# Shaping a nanobody against a bacterial 3'-5' exonuclease

Our starting design was a 117-residue nanobody modelled against a bacterial 3'-5' exonuclease. Every structure and binding outcome here was computed, not measured.

Target: MRYLLVDLEATCWEERGYSASKMEIIEIGAVMLATAPGPIEAEFDSFVRPLENPILSEFCTRLTGIRQEDVDSAAPFPAAFDRFIAWAGAEPYTICSWGQYDLKQFEVEFKRHGMQRPRSFGGHINVKRAYCESKGIKLCGMKRALEIAGLPLEGSHHRGIDDARNIARLAVLILPEIEARISNTESS

Starting nanobody: QVQLVESGGGLVQSGDSLRLSCTASGRDVSDFIMGWYRQAPGKRRELVADINEDGTTKYADSVKGRFTISRDNTKDTVYLQMNSLKPEDTAVYYCNAFDYEDPEHYWGKGTQVTVSS

Predicted starting complex, target first:
């Protein structure tokens, strides 16, 4: 089974009370693992132009480091997602993310654009939960998990591609255990 | 699933100091942006100060030089040291936590600060 590690960035605001459905993806960062454990086989990084709220808030820019010019020059979600899926390939993969948010955000965009979930999207693993349970620690952020693991944070934190790479470094530590559980369940 | 509890508010005179505390529970918040907002009667809630996970701070112009935000991740606590208080600082002060990885704001119930002339 291939594992696709995804980190998404989306529009966000300092004000409370906005719906998750108002948020739009502005970066897709991903890495592919051909096996567990295994090296990163391929990487993907693309900015995405938000359509309903095209002007990034100051809060969003400060949080993500993504500038208005980055999103203004990017393709909107349907075109960016087509490139992402073409890069990932047609064979099924398990989506891995640090938390549940990234998968939910894809679903929001599919609904917004009248798109269907790709057949290649297999299951989902919440690496945050799997990692923290394996280590017997409270749920924590990716940066904290790297510190506990004795691994450096590489690249710029809060950028999708760099965070996807760092999540993969943590995921390889626990994916063999998860794969072993799946094999045992199938034998039962 | 983050719970925030503020303390340290009260009634003081102009020129006095107060220190607010906010303690988080429910999960490790060391990777969150922590901050203080305030709301005076009839006004919108406004940012007073925030502090990123790396210790980088931002202050409203009206409090710069008088207020200091800090955090202690071993206690999951953020502080606001308020010096040279003015009547204009009278407000309910709210603690805020923001989770980068699952974008959502968490709010405390607030603590009253009243500055008399």
């Amino acid at each position: 089974m291939r594992y696709l590690l995804v980190d998404l960035e989306a529009t966000c605001w300092e004000e409370r009370g906005y719906s998750a459905s108002k948020m739009e993806i502005i970066e897709i960062g991903a890495v592919m693992l051909a096996t567990a454990p295994g090296p990163i086989e391929a990487e993907f990084d693309s900015f995405v132009r938000p359509l309903e709220n095209p002007i990034l808030s100051e809060f969003c820019t400060r949080l993500t480091g993504i500038r208005q010019e980055d999103v203004d020059s990017a393709a909107p979600f349907p075109a960016a997602f087509d490139r992402f899926i073409a890069w990932a390939g047609a064979e099924p993969y398990t989506i891995c993310s640090w938390g549940q948010y990234d998968l939910k955000q894809f679903e929001v965009e599919f609904k917004r654009h009248g798109m269907q979930r790709p057949r290649s999207f297999g299951g989902h693993i919440n690496v945050k939960r799997a990692y923290c349970e394996s280590k017997g620690i409270k749920l924590c952020g990716m940066k904290r998990a790297l510190e506990i693991a004795g691994l450096p944070l590489e690249g710029s934190h809060h950028r999708g591609i760099d965070d996807a790479r760092n999540i993969a470094r943590l995921a390889v530590l626990i994916l063999p255990e998860i794969e072993a559980r799946i094999s045992n369940t199938e034998s039962s | 699933q983050v719970q925030l509890v503020e303390s340290g508010g009260g009634l003081v005179q102009s020129g006095d100091s107060l220190r607010l505390s906010c303690t988080a529970s429910g999960r490790d918040v060391s990777d969150f942006i922590m901050g203080w907002y305030r709301q005076a009667p009839g006004k919108r809630r406004e940012l007073v100060a925030d502090i990123n996970e790396d210790g980088t701070t931002k202050y409203a112009d009206s409090v710069k030089g008088r207020f200091t935000i800090s955090r202690d991740n071993t206690k999951d606590t953020v502080y606001l040291q308020m010096n040279s208080l003015k009547p204009e600082d009278t407000a309910v002060y709210y603690c805020n936590a923001f989770d980068y990885e699952d974008p959502e704001h968490y709010w405390g119930k607030g603590t009253q600060v009243t500055v008399s002339s």

Numbering runs sequentially along each chain, not by an antibody scheme. The nanobody's CDR1 lay against the target's L139 to R144 stretch. In CDR2, D50 and K58 formed salt bridges with target R62 and E58, while CDR3 covered target F59, L63 and Y101. Mutations always refer to the binder, and the baseline is the best design so far, initially this one.

## Design 1

Computationally, the binder carrying D to E at position 28 and D to R at position 102 bound far less favorably than the baseline. D28 had made a salt bridge with target R144 and a backbone hydrogen bond with L139; D102 had touched target Y101. No reliable pose emerged, leaving the cause open.

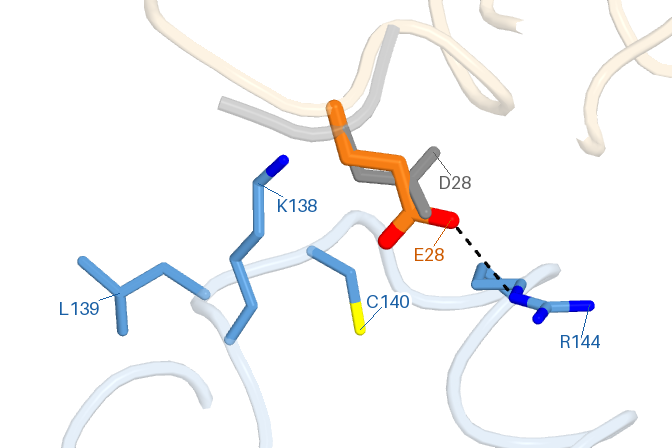
D to E at position 28 near target L139 and R144, with the old side chain gray, the new one orange and target residues blue. Dashes in these pictures mark polar contacts in a single prediction; the text follows the consensus of the predictions, so the two can differ.

## Design 2

When we put in D to N at position 28 and E to F at position 53, predicted affinity fell. These mutations removed the charge facing target R144 and the carboxylate bonded to target H158. Either could have mattered, and the binder could not be placed confidently.

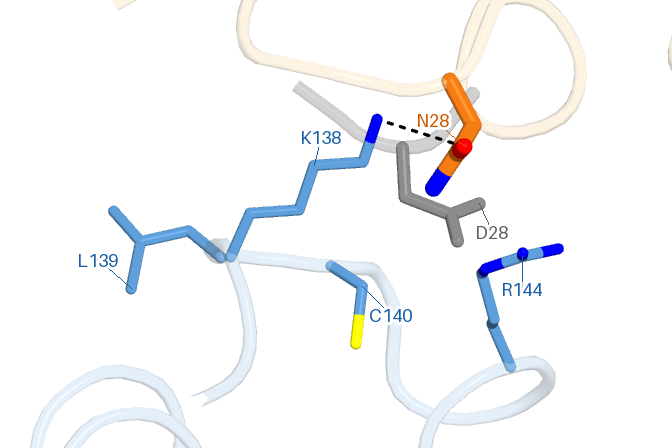
D to N at position 28, with target C140 and R144.

## Design 3

The variant with only D to M at position 28 seemed, in the model, to bind less strongly than the baseline. Its pose was also uncertain, but the single mutation suggested that this starting arrangement favored aspartate beside target R144.

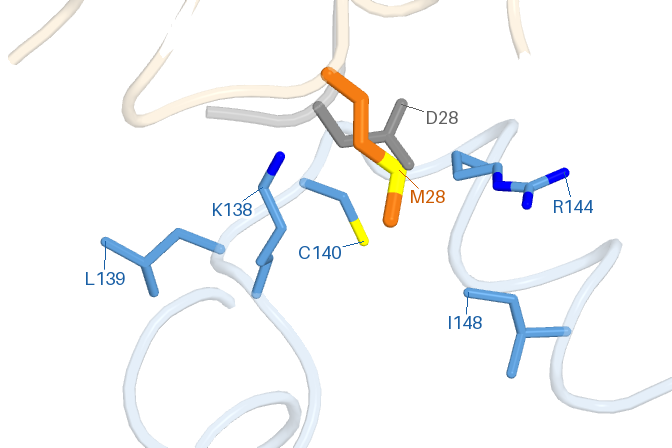
D to M at position 28, with target C140, R144 and I148.

## Design 4

With D to H at position 31 and E to D at position 101, the complex was predicted to be about as stable as before. H31 hydrogen-bonded to the target backbone at G141 instead of K143 and R144. The shorter D101 kept target W98 but lost M142. Binder Y100 gained a bond to target E9, perhaps compensating. The baseline stayed.

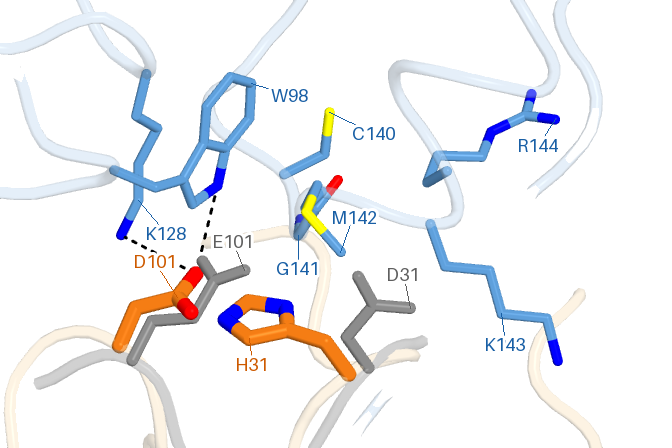
D to H at position 31 and E to D at position 101, with target W98, G141 and R144.

## Design 5

Engineered into the baseline, N to T at position 52 and D to A at position 102 tightened predicted binding. Direct contacts explained little: T52 only grazed target R62, and A102 largely withdrew from target Y101. Elsewhere, binder E53 gained target K143 and H157, and S30 reached target R144. Both mutations were carried forward.

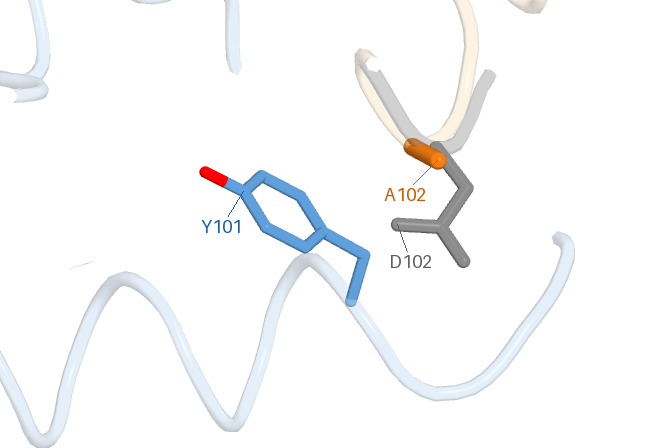
D to A at position 102, with target Y101.

## Design 6

Computationally, the binder carrying D to N at position 28 and D to W at position 54 compared very unfavorably with the baseline. Asparagine again removed the charge paired with target R144, while bulky tryptophan replaced an acid just within reach of target K143. Without a dependable pose, neither could be singled out.

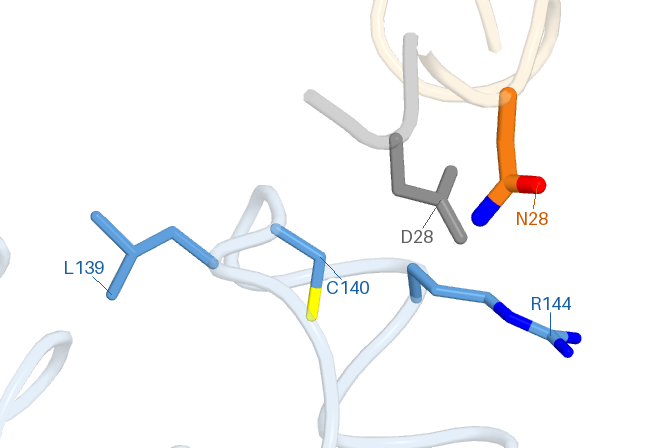
D to N at position 28, with target L139, C140 and R144.

## Design 7

When we introduced E to D at position 53, predicted affinity rose. Glutamate had touched target K143 and hydrogen-bonded to H157 and H158. Aspartate traded those bonds for a salt bridge with K143, so the shorter side chain probably placed its charge better. This became the baseline.

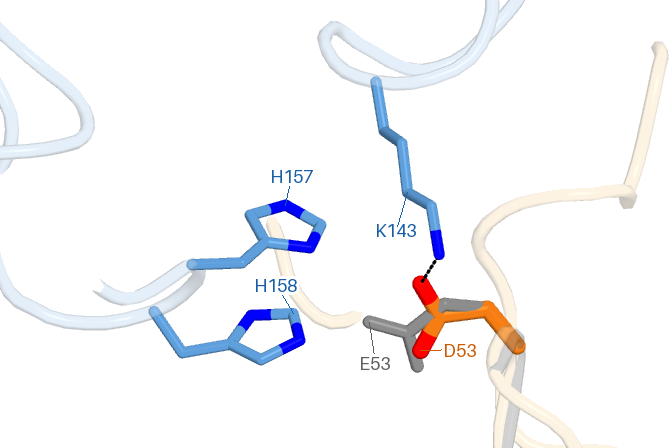
E to D at position 53, with target K143, H157 and H158.

## Design 8

The variant with I to V at position 33 and F to L at position 98 appeared to bind more strongly in the model. Both smaller side chains kept target F59, while L98 exchanged target C12 and L63 for E14. The binder shifted, bringing T52 onto target L63 and D53 back to the target's histidines, and breaking D28's backbone bond. Reduced bulk may have allowed a better seating. We kept both.

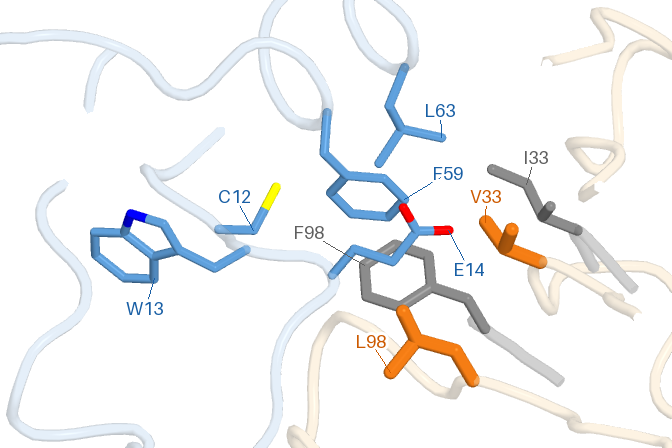
I to V at position 33 and F to L at position 98, with target E14, F59 and L63.

## Design 9

With D to N at position 50, E to F at position 101 and A to F at position 102, the modelled complex was far less stable. Both phenylalanines touched target Y101, as their predecessors had. N50 relieved a repulsion with target E14 but reduced the R62 salt bridge to a hydrogen bond, plausibly a poor trade.

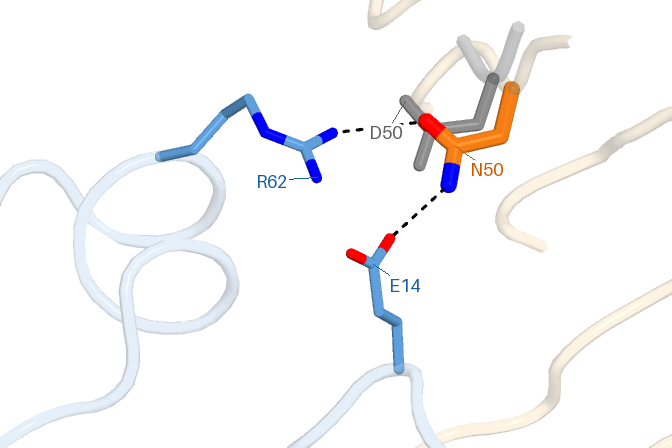
D to N at position 50, with target E14 and R62.

## Design 10

Added to the baseline, D to T at position 50 and E to D at position 101 greatly loosened predicted binding. T50 bonded to target E14 and lost R62, while D101 kept target Y101. Since D101 had been tolerated earlier, albeit in another setting, the missing salt bridge was the likelier cause.

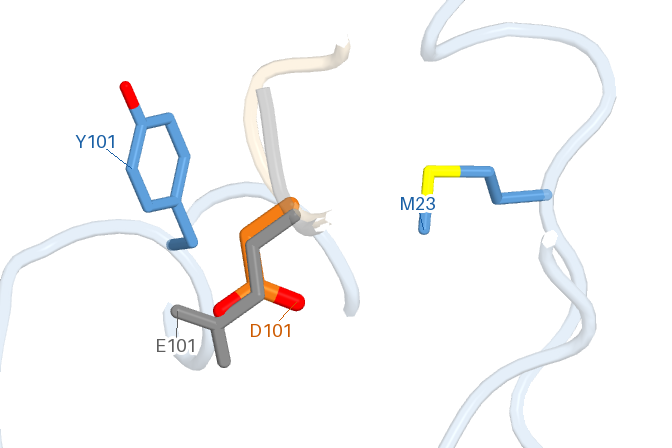
E to D at position 101, with target M23 and Y101.

## Design 11

Computationally, the binder carrying E to M at position 101 bound comparably to the baseline. Methionine lay against target Y101 just as glutamate had, suggesting that charge was dispensable here. Glutamate stayed.

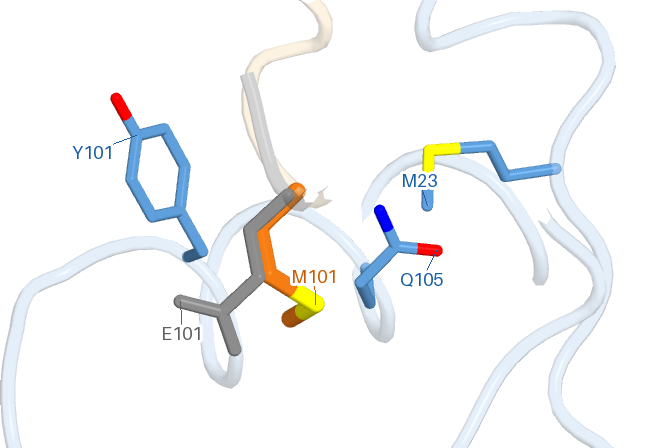
E to M at position 101, with target M23, Y101 and Q105.

## Design 12

When we introduced S to M at position 30, predicted affinity held about level. Serine had only brushed the target; methionine reached its K143 and R144. Binder D28 and D31 each lost a contact and gained another, and the added reach brought no clear benefit. We retained serine.

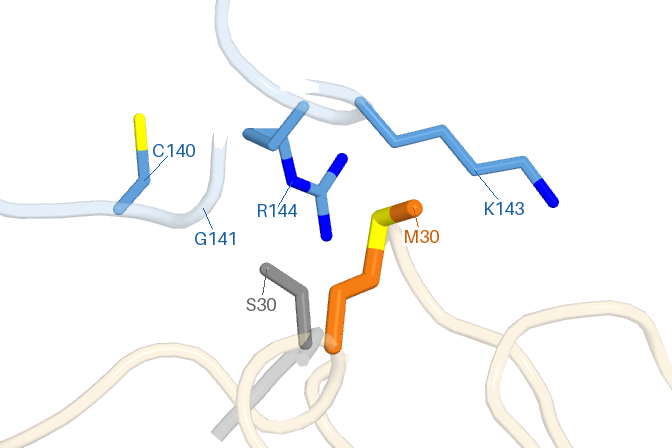
S to M at position 30, with target K143 and R144.

## Design 13

The variant with S to T at position 30, D to E at position 50 and T to N at position 52 seemed computationally to bind far less strongly. S30 had been peripheral, but D50 had paired with target R62 and T52 had touched L63. Keeping a negative charge at 50 was not enough in this combination, though the unresolved pose obscured why.

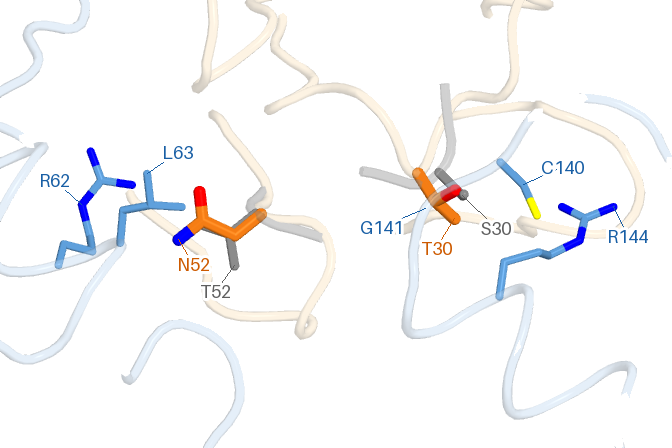
S to T at position 30 and T to N at position 52, laid onto the earlier pose, with target R62, L63 and R144.

## Design 14

With T to S at position 52 and Y to L at position 100, the predicted complex was much less stable. Serine lost target L63. Tyrosine had spanned target F59, L63 and H158, hydrogen-bonding to the last; leucine kept only L63. The binder shifted and D50's salt bridge broke, suggesting that the smaller pair left this patch poorly supported.

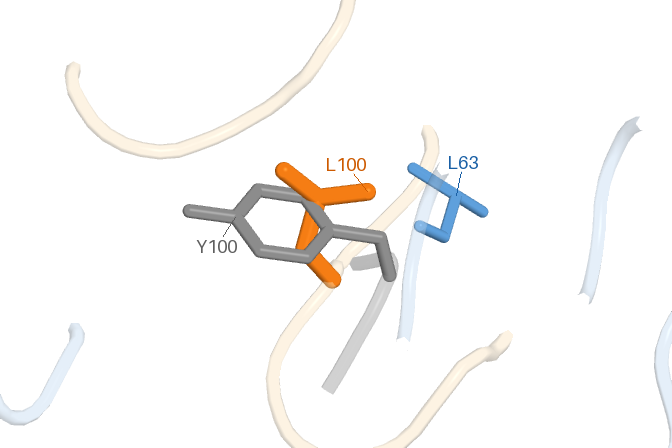
Y to L at position 100, with the old binder laid onto the new pose, beside target L63.

## Design 15

Engineered in alone, Y to E at position 100 sharply loosened predicted binding. Glutamate kept target L63 and the H158 hydrogen bond but, like leucine, lost F59. That pointed to the aromatic ring's value; a charge beside this nonpolar patch may have added a penalty.

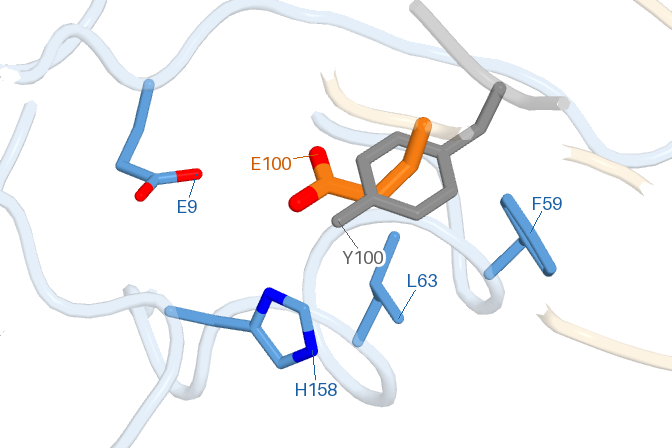
Y to E at position 100, with target E9, F59, L63 and H158.

## Design 16

Computationally, the binder carrying D to F at position 28, T to I at position 52 and T to V at position 56 compared favorably with the baseline. Unlike in the starting pose, D28 no longer had a salt bridge to lose. F28 kept target K138 and C140 and added R144. I52 touched target R62 as well as L63, and V56 stayed against R62. Nonpolar groups probably suited the hydrocarbon stems of these basic residues. All three were kept, their individual contributions unknown.

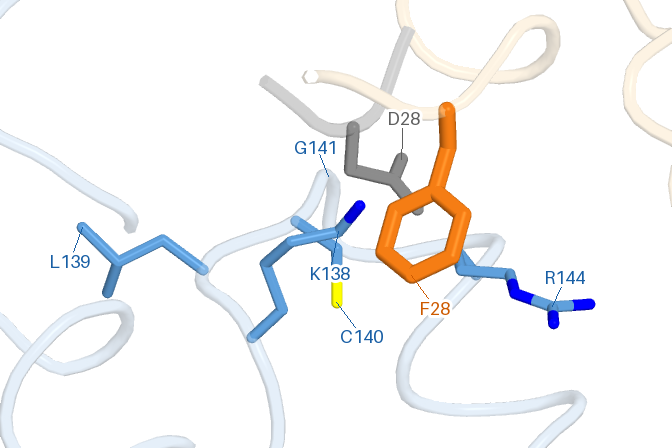
D to F at position 28, with target K138, C140 and R144.

## Design 17

When we put in G to D at position 26, D to N at position 50 and K to T at position 58, predicted affinity fell steeply. Position 26 still only skimmed target K138. N50 and T58 hydrogen-bonded to target E14 and R62, respectively, but the salt bridges to target R62 and E58 were gone, likely outweighing the relief of nearby repulsions.

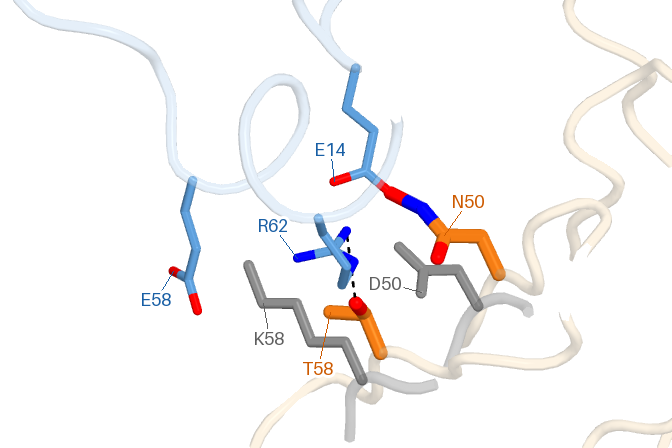
D to N at position 50 and K to T at position 58, with target E14, E58 and R62.

## What the predictions favor

Design 16 was the best overall, with a confidently modelled interface and far better predicted binding than the start. It carried F28, V33, I52, D53, V56, L98 and A102.

Final nanobody: QVQLVESGGGLVQSGDSLRLSCTASGRFVSDFVMGWYRQAPGKRRELVADIIDDGVTKYADSVKGRFTISRDNTKDTVYLQMNSLKPEDTAVYYCNALDYEAPEHYWGKGTQVTVSS

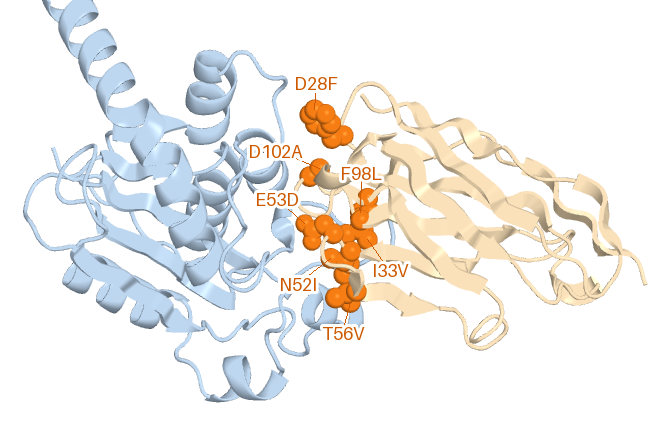
The whole final complex, target pale blue and binder pale orange, with side chains that differ from the start as orange spheres.

The predictions favored nonpolar cover for the target's F59, R62 and L63: compact V33 and L98, branched I52 and V56, and aromatic Y100, which also bonded to target H158. They favored a short acid at binder position 53, facing target K143, and keeping D50 and K58 opposite target R62 and E58. Position 28 depended on context, with aspartate preferred while it paired with target R144 and phenylalanine accommodated later. Positions 30 and 101 tolerated methionine without gain.

The changes to avoid were losing the ring at 100 and replacing D50, although the latter was only ever tested alongside other mutations.